# Side-chain chemistry of a minibinder for GL12808

The binding site on GL12808, a protein from Sophophora, poses a problem of mixed chemistry. Aromatic and aliphatic side chains spread across its strands, helices and loops, interspersed with charged residues and exposed backbone groups. A binder must cover the nonpolar surface without burying polar atoms that lack a partner.

The target sequence, which may be one domain of the protein, is: MLFARLAIGFFILELGHARNHYEIVLNSLKCRAVKESAVNEMACVLHRKRTPIIAARLNLSETFQNFEIQSTFDLFKKDNTRMNVASLKMDGCKYLGAMYENNILGKLFRRFKTFTNLPSGCPMLKGKLYEIRNYTFRSDEFPPSAPQAKWQVRTRLLRRAEVYADILLEGELVYNT

The starting binder, 63 residues with three helices, is: MKKLTKKQRKKVLDLLEFVIRMFSAPGPALEVALSDDSKEEAKEEIDNMIENAIEFVIDYDNN

All structures and binding changes here are computed from modelled interfaces, not measured. Each variant is made from, and compared with, the current lead, meaning the best design so far. Mutations are always in the binder, and target residues are identified as such.

1. F56L shrinks a helix 3 residue that rests against target Leu75, Lys77, Met83 and Pro147. When it is applied, predicted binding weakens. Leucine keeps three of these partners but loses target Lys77, suggesting that the larger ring covers this patch better.

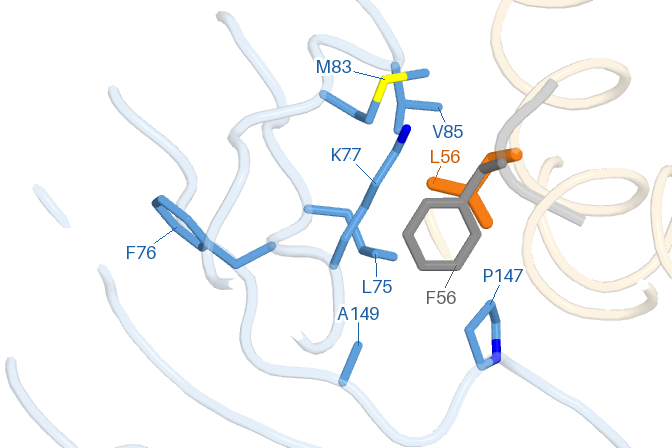
F56L, with the old side chain gray, the new one orange, and target residues including Leu75, Lys77, Met83 and Pro147 blue. Each close-up shows one of several predicted models, with close polar atoms joined by dashes; the text goes by what most predictions agree on, which may be fewer bonds.

2. L30M and N48M alter Leu30, which touches target Leu88, and Asn48, which grazes target Val85. The bottom line is no predicted change in binding. Each methionine reproduces its predecessor's contact, so the extra length apparently adds little.

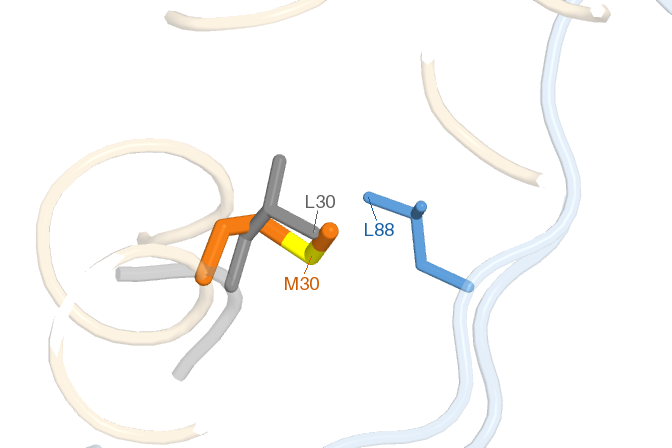
L30M beside target Leu88.

3. E17L removes a helix 1 charge lying against target Pro143. This variant is expected to bind on par with the current lead. Leucine meets the same proline, suggesting that the contact needs only the side chain's carbon atoms.

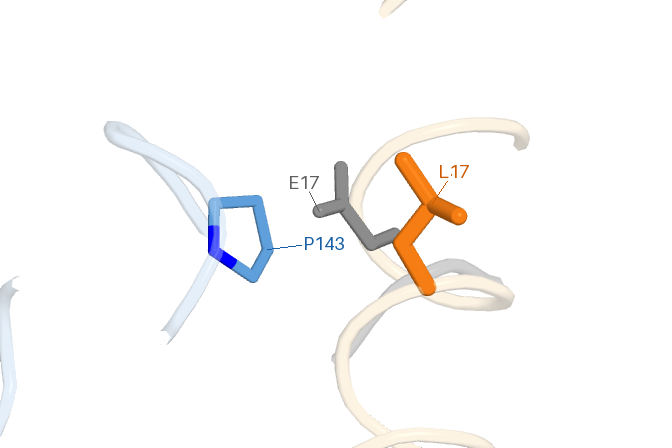
E17L beside target Pro143.

4. P28I replaces a loop proline touching target Tyr95 and Phe109, while F56L again removes the ring beside target Leu75, Lys77, Met83 and Pro147. Should both be made, recognition is predicted to deteriorate. The binder shifts, Ile28 meets target Met90, Tyr95, Ala98 and Leu105, and Leu56 retains only target Leu75 and Met83. Since F56L is unfavorable alone, the share due to P28I is unclear.

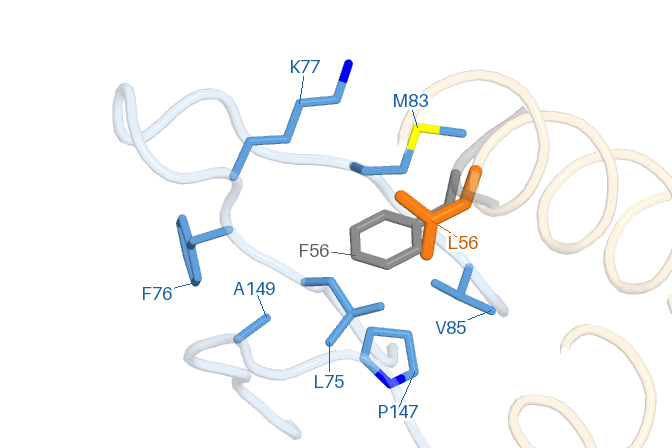
F56L among target Leu75, Lys77, Met83 and Pro147.

5. M22F and A25G change helix 1, where Met22 sits among target Ile24, Phe73, Phe137, Phe142 and Trp151, and Ala25 brushes target Tyr95 and Phe109. When both are applied, modelled binding stays about the same. Phe22 trades target Ile24 and Phe137 for Val153 and Leu169, and Gly25 makes no lasting contact. The mutations could be individually neutral or could offset each other.

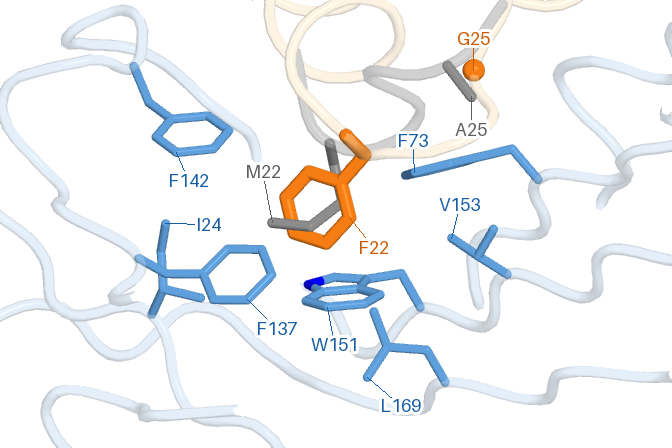
M22F and A25G, with target Phe73, Phe142 and Trp151.

6. R21Q and D59T replace Arg21, which lies against target Glu141 and Phe142 and hydrogen-bonds to the former's backbone, and Asp59, which touches target Lys77. The net prediction is poorer binding. Gln21 keeps the hydrogen bond but loses packing against that glutamate. Thr59 bonds to target Lys77, while binder Tyr60 loses its backbone bond to target Lys78. Removing two charges near oppositely charged partners may explain the cost, though neither is tested alone.

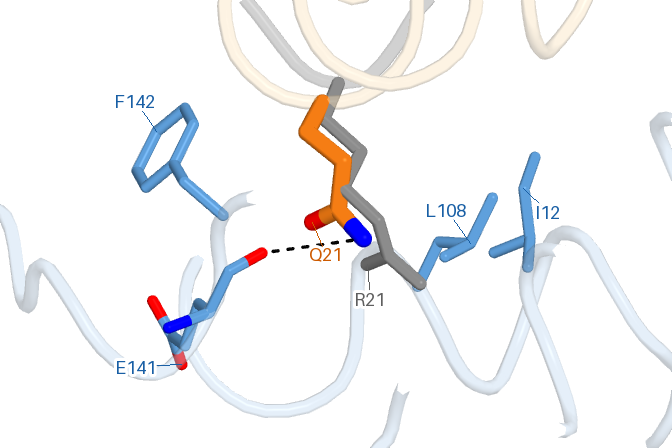
R21Q beside target Glu141 and Phe142.

7. E31L makes a helix 2 neighbor of target Leu105 nonpolar. The variant is expected to match the current lead in affinity. Leu31 keeps the same partner, and small contact gains nearby apparently count for little.

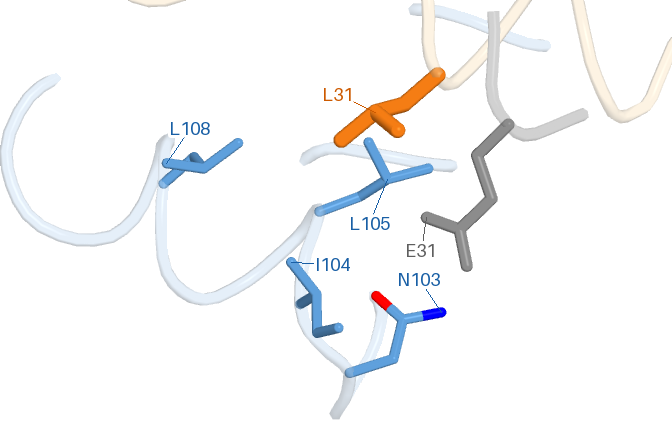
E31L near target Asn103, Ile104, Leu105 and Leu108.

8. M22F alone replaces the methionine in the target's aromatic pocket. Should it be made, recognition is predicted to improve, and this variant becomes the current lead. The binder repositions, and Phe22 contacts target Phe73, Phe137, Phe142, Trp151, Val153 and Leu169, plausibly filling the pocket better than flexible methionine. Binder Ala25 now rests on target Phe109, and the comparison with variant 5 suggests that A25G cancels the benefit.

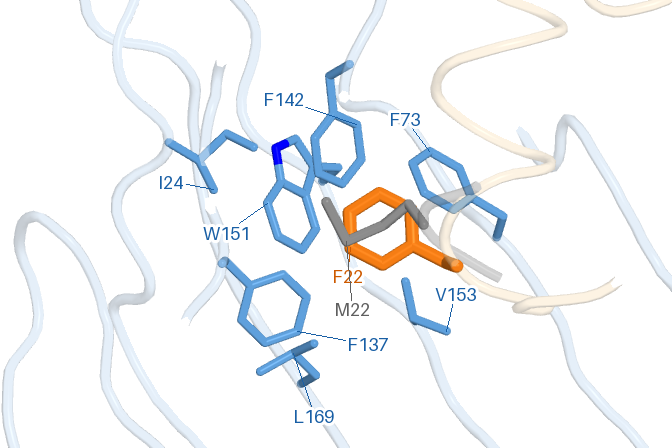
M22F among target Phe73, Phe137, Phe142, Trp151, Val153 and Leu169.

9. F23Y and S24I alter Phe23, whose ring touches target Ser71, Ala86 and Leu88, and Ser24, which touches target Phe109. When they are applied, binding is expected to weaken. The binder shifts, Tyr23 hydrogen-bonds to the backbone of target Phe73 and Ala86, and Ile24 scarcely reaches the target. Burying the hydroxyl may cost more than its bonds repay, but S24I could also be responsible.

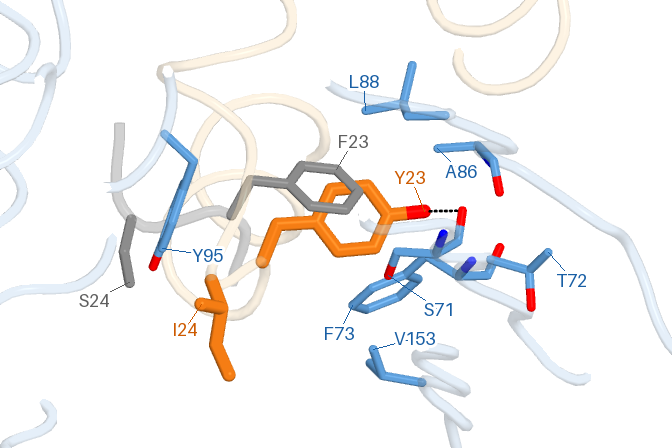
F23Y and S24I, with target Phe73, Ala86, Leu88 and Tyr95.

10. D37M changes a loop residue without stable target contacts, and N52K replaces an asparagine that touches target Val85 and bonds to the backbone of target Asn84. The bottom line is improved predicted binding, and both are carried forward. Lys52 lies along target Met83 and Val85, while Met37 remains unengaged. The binder also resettles, bringing its Pro26 to target Tyr95 and Phe112. These contacts may help, but neither mutation can be credited separately.

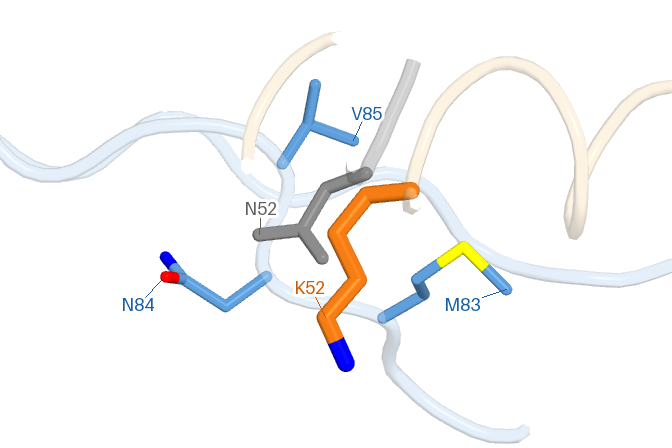
N52K beside target Met83, Asn84 and Val85.

11. I50T makes a helix 3 residue polar at a position with no regular target partner. The variant is predicted to bind about as well as the current lead. Threonine also stays off the interface, which probably explains the tolerance.

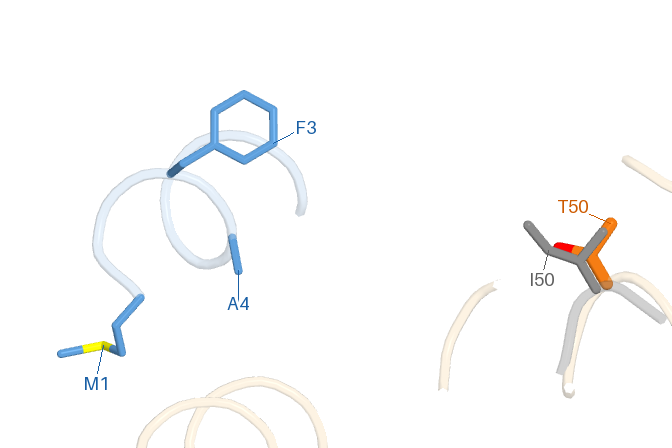
I50T, with target Met1, Phe3 and Ala4.

12. L13F and P28I replace Leu13, which is off the interface, and Pro28, now against target Tyr95, Ala98, Met99 and Phe109. Should both be made, modelled recognition deteriorates. Ile28 reaches only target Ala98 and Leu105, and binder Pro26 loses its hold on target Tyr95 and Phe112. A bulky, branched residue may distort the loop, although an indirect effect of Phe13 remains possible.

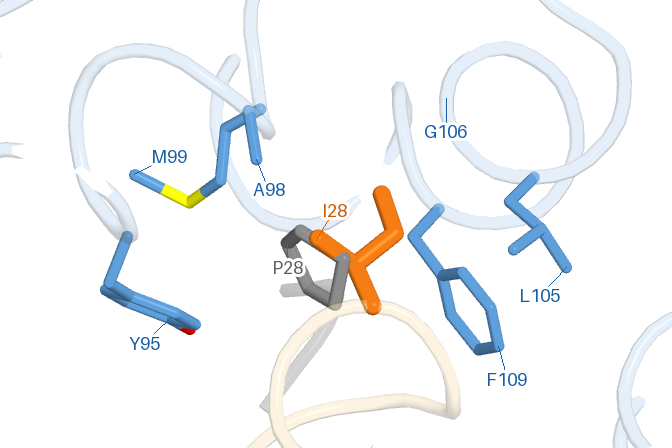
P28I near target Tyr95, Ala98, Leu105 and Phe109.

13. P26E replaces a loop proline that touches target Phe112 and bonds through its backbone to target Tyr95. When it is applied, predicted affinity holds steady. Glu26 loses the packing but keeps the bond, which evidently does not require proline.

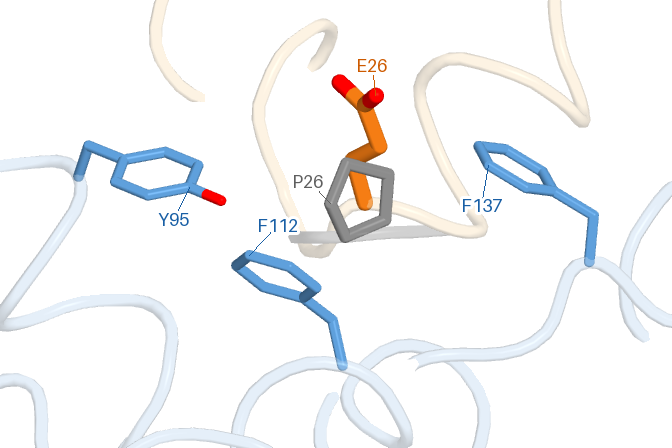
P26E near target Tyr95, Phe112 and Phe137.

14. F22I removes the ring from the target's aromatic pocket. On balance, computed binding is unaffected. Isoleucine retains only target Phe73, Phe142 and Trp151, so pocket contacts alone do not explain the tie. In this lead, a branched hydrophobic residue appears sufficient.

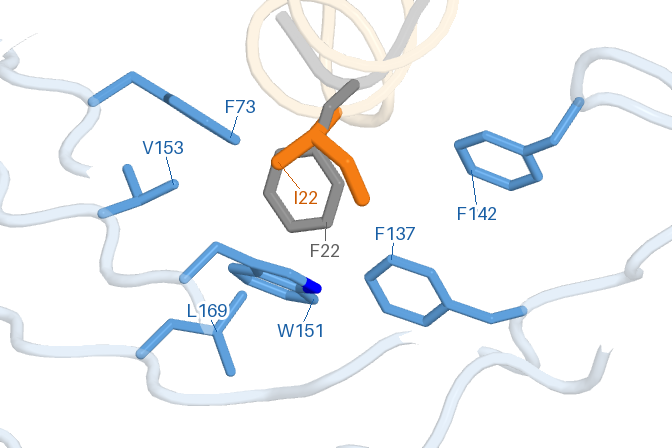
F22I among target Phe73, Phe137, Phe142 and Trp151.

15. E45L replaces a helix 3 glutamate that hydrogen-bonds to the backbone of target Ser87. The variant is expected to bind more strongly than the current lead, and succeeds it. Leu45 settles against target Leu88, and binder Asn48 gains a bond to the backbone of target Val85. Leucine probably suits this nonpolar stretch because it avoids the cost of stripping water from a carboxylate.

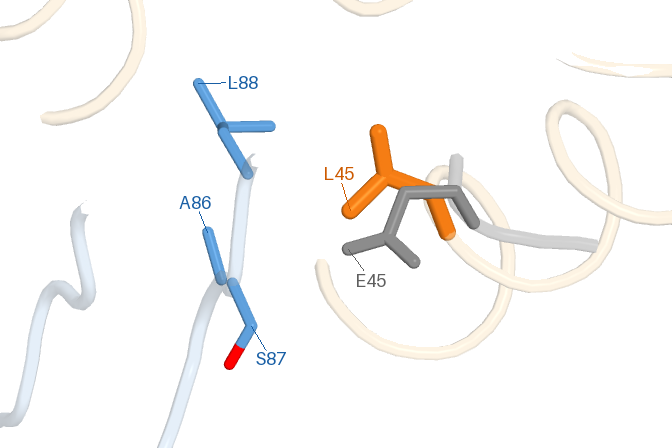
E45L beside target Ala86, Ser87 and Leu88.

16. L15A shortens a helix 1 side chain spanning target Leu75 and Pro147. Should it be made, recognition is predicted to suffer. Alanine reaches only the proline, likely leaving a gap, and binder Lys11 and Asp14 also lose contacts.

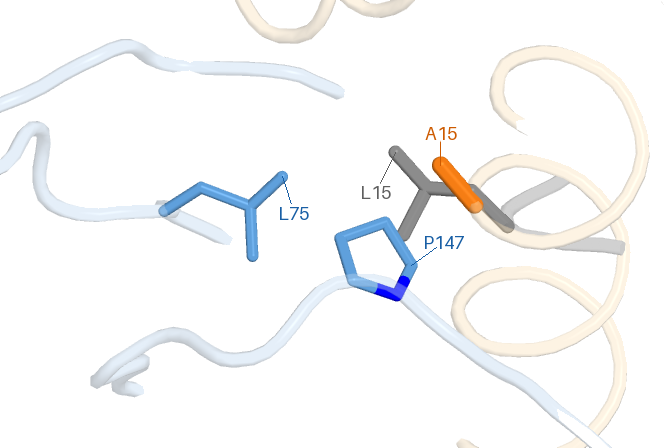
L15A with target Leu75 and Pro147.

17. F23V replaces a ring now lying against target Phe73, Ala86 and Leu88. When it is applied, modelled binding weakens. Valine keeps two partners but loses target Ala86, and is probably too short to cover this strand surface.

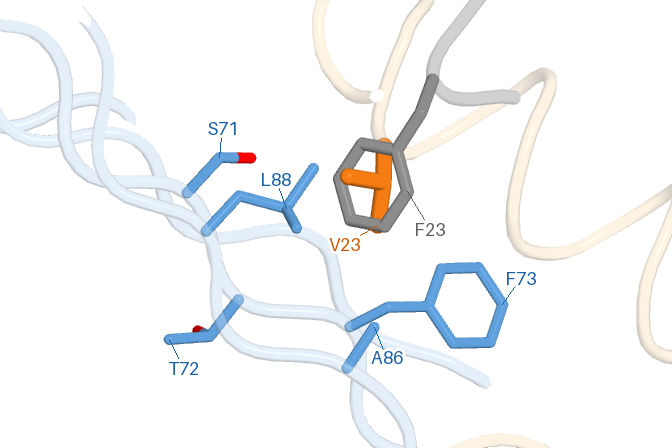
F23V near target Phe73, Ala86 and Leu88.

18. P26Q and P28G replace Pro26, which contacts target Tyr95 and Phe112, and Pro28, which touches target Ala98 and Phe109. The overall prediction is improved binding, and both enter the current lead. Gln26 preserves the backbone bond to target Tyr95 and adds packing and a hydrogen bond with target Tyr135, while Gly28 only skims target Phe109. A more flexible loop may let the glutamine reach its partner, but the two effects are not separated.

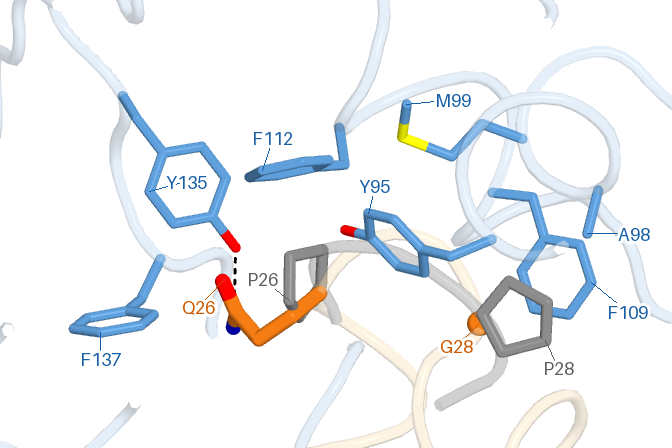
P26Q and P28G, with target Tyr95, Phe109, Phe112 and Tyr135.

19. D14S shortens a helix 1 residue that touches and hydrogen-bonds to target Ser145. The variant is expected to bind on par with the current lead. Serine makes only glancing contacts with that target loop, suggesting that the lost bond contributes little, perhaps because water can replace it.

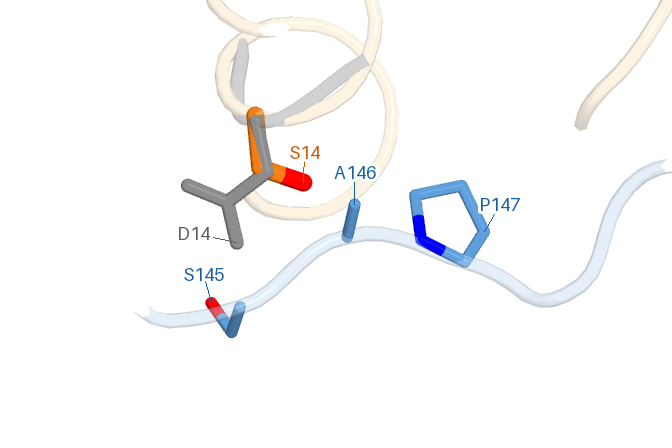
D14S beside target Ser145, Ala146 and Pro147.

The best design overall is variant 18, which carries M22F, P26Q, P28G, D37M, E45L and N52K. Its interface is modelled with confidence, and its predicted binding is far better than that of the starting design.

Its sequence is: MKKLTKKQRKKVLDLLEFVIRFFSAQGGALEVALSDMSKEEAKELIDNMIEKAIEFVIDYDNN

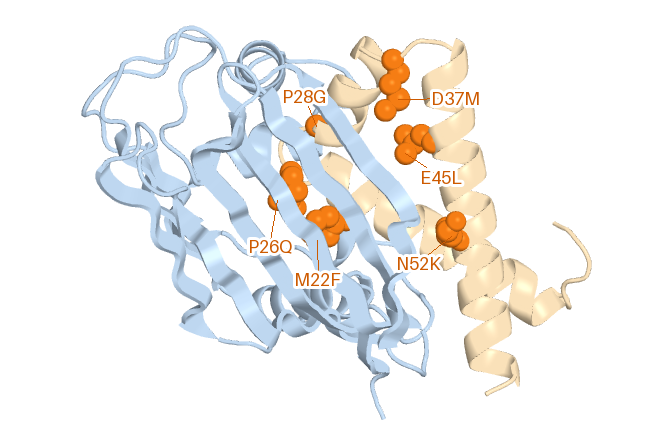
The final complex, with the target pale blue, the binder pale orange, and side chains that differ from the start as orange spheres.

The predictions favor a binder built around hydrophobic contacts from helices 1 and 3. On helix 1, Phe18 and position 22 engage the target's aromatic cluster, with either phenylalanine or isoleucine serving at 22. Leu15 spans target Leu75 and Pro147, and Phe23 lies against target Phe73 and Leu88. On helix 3, phenylalanine is preferred to leucine at 56, and leucine to glutamate at 45.

Around this core, the predictions favor Gln26 with Gly28, reaching target Tyr95 and Tyr135, and Lys52 with Met37, each supported only as a pair. Binder positions 14, 17, 30, 31, 48 and 50 tolerate the substitutions tried. The changes to avoid are smaller side chains at 15, 23 and 56 and, on the less certain evidence of paired mutations, isoleucine at 28, Tyr23 with Ile24, and the joint loss of the charges on Arg21 and Asp59.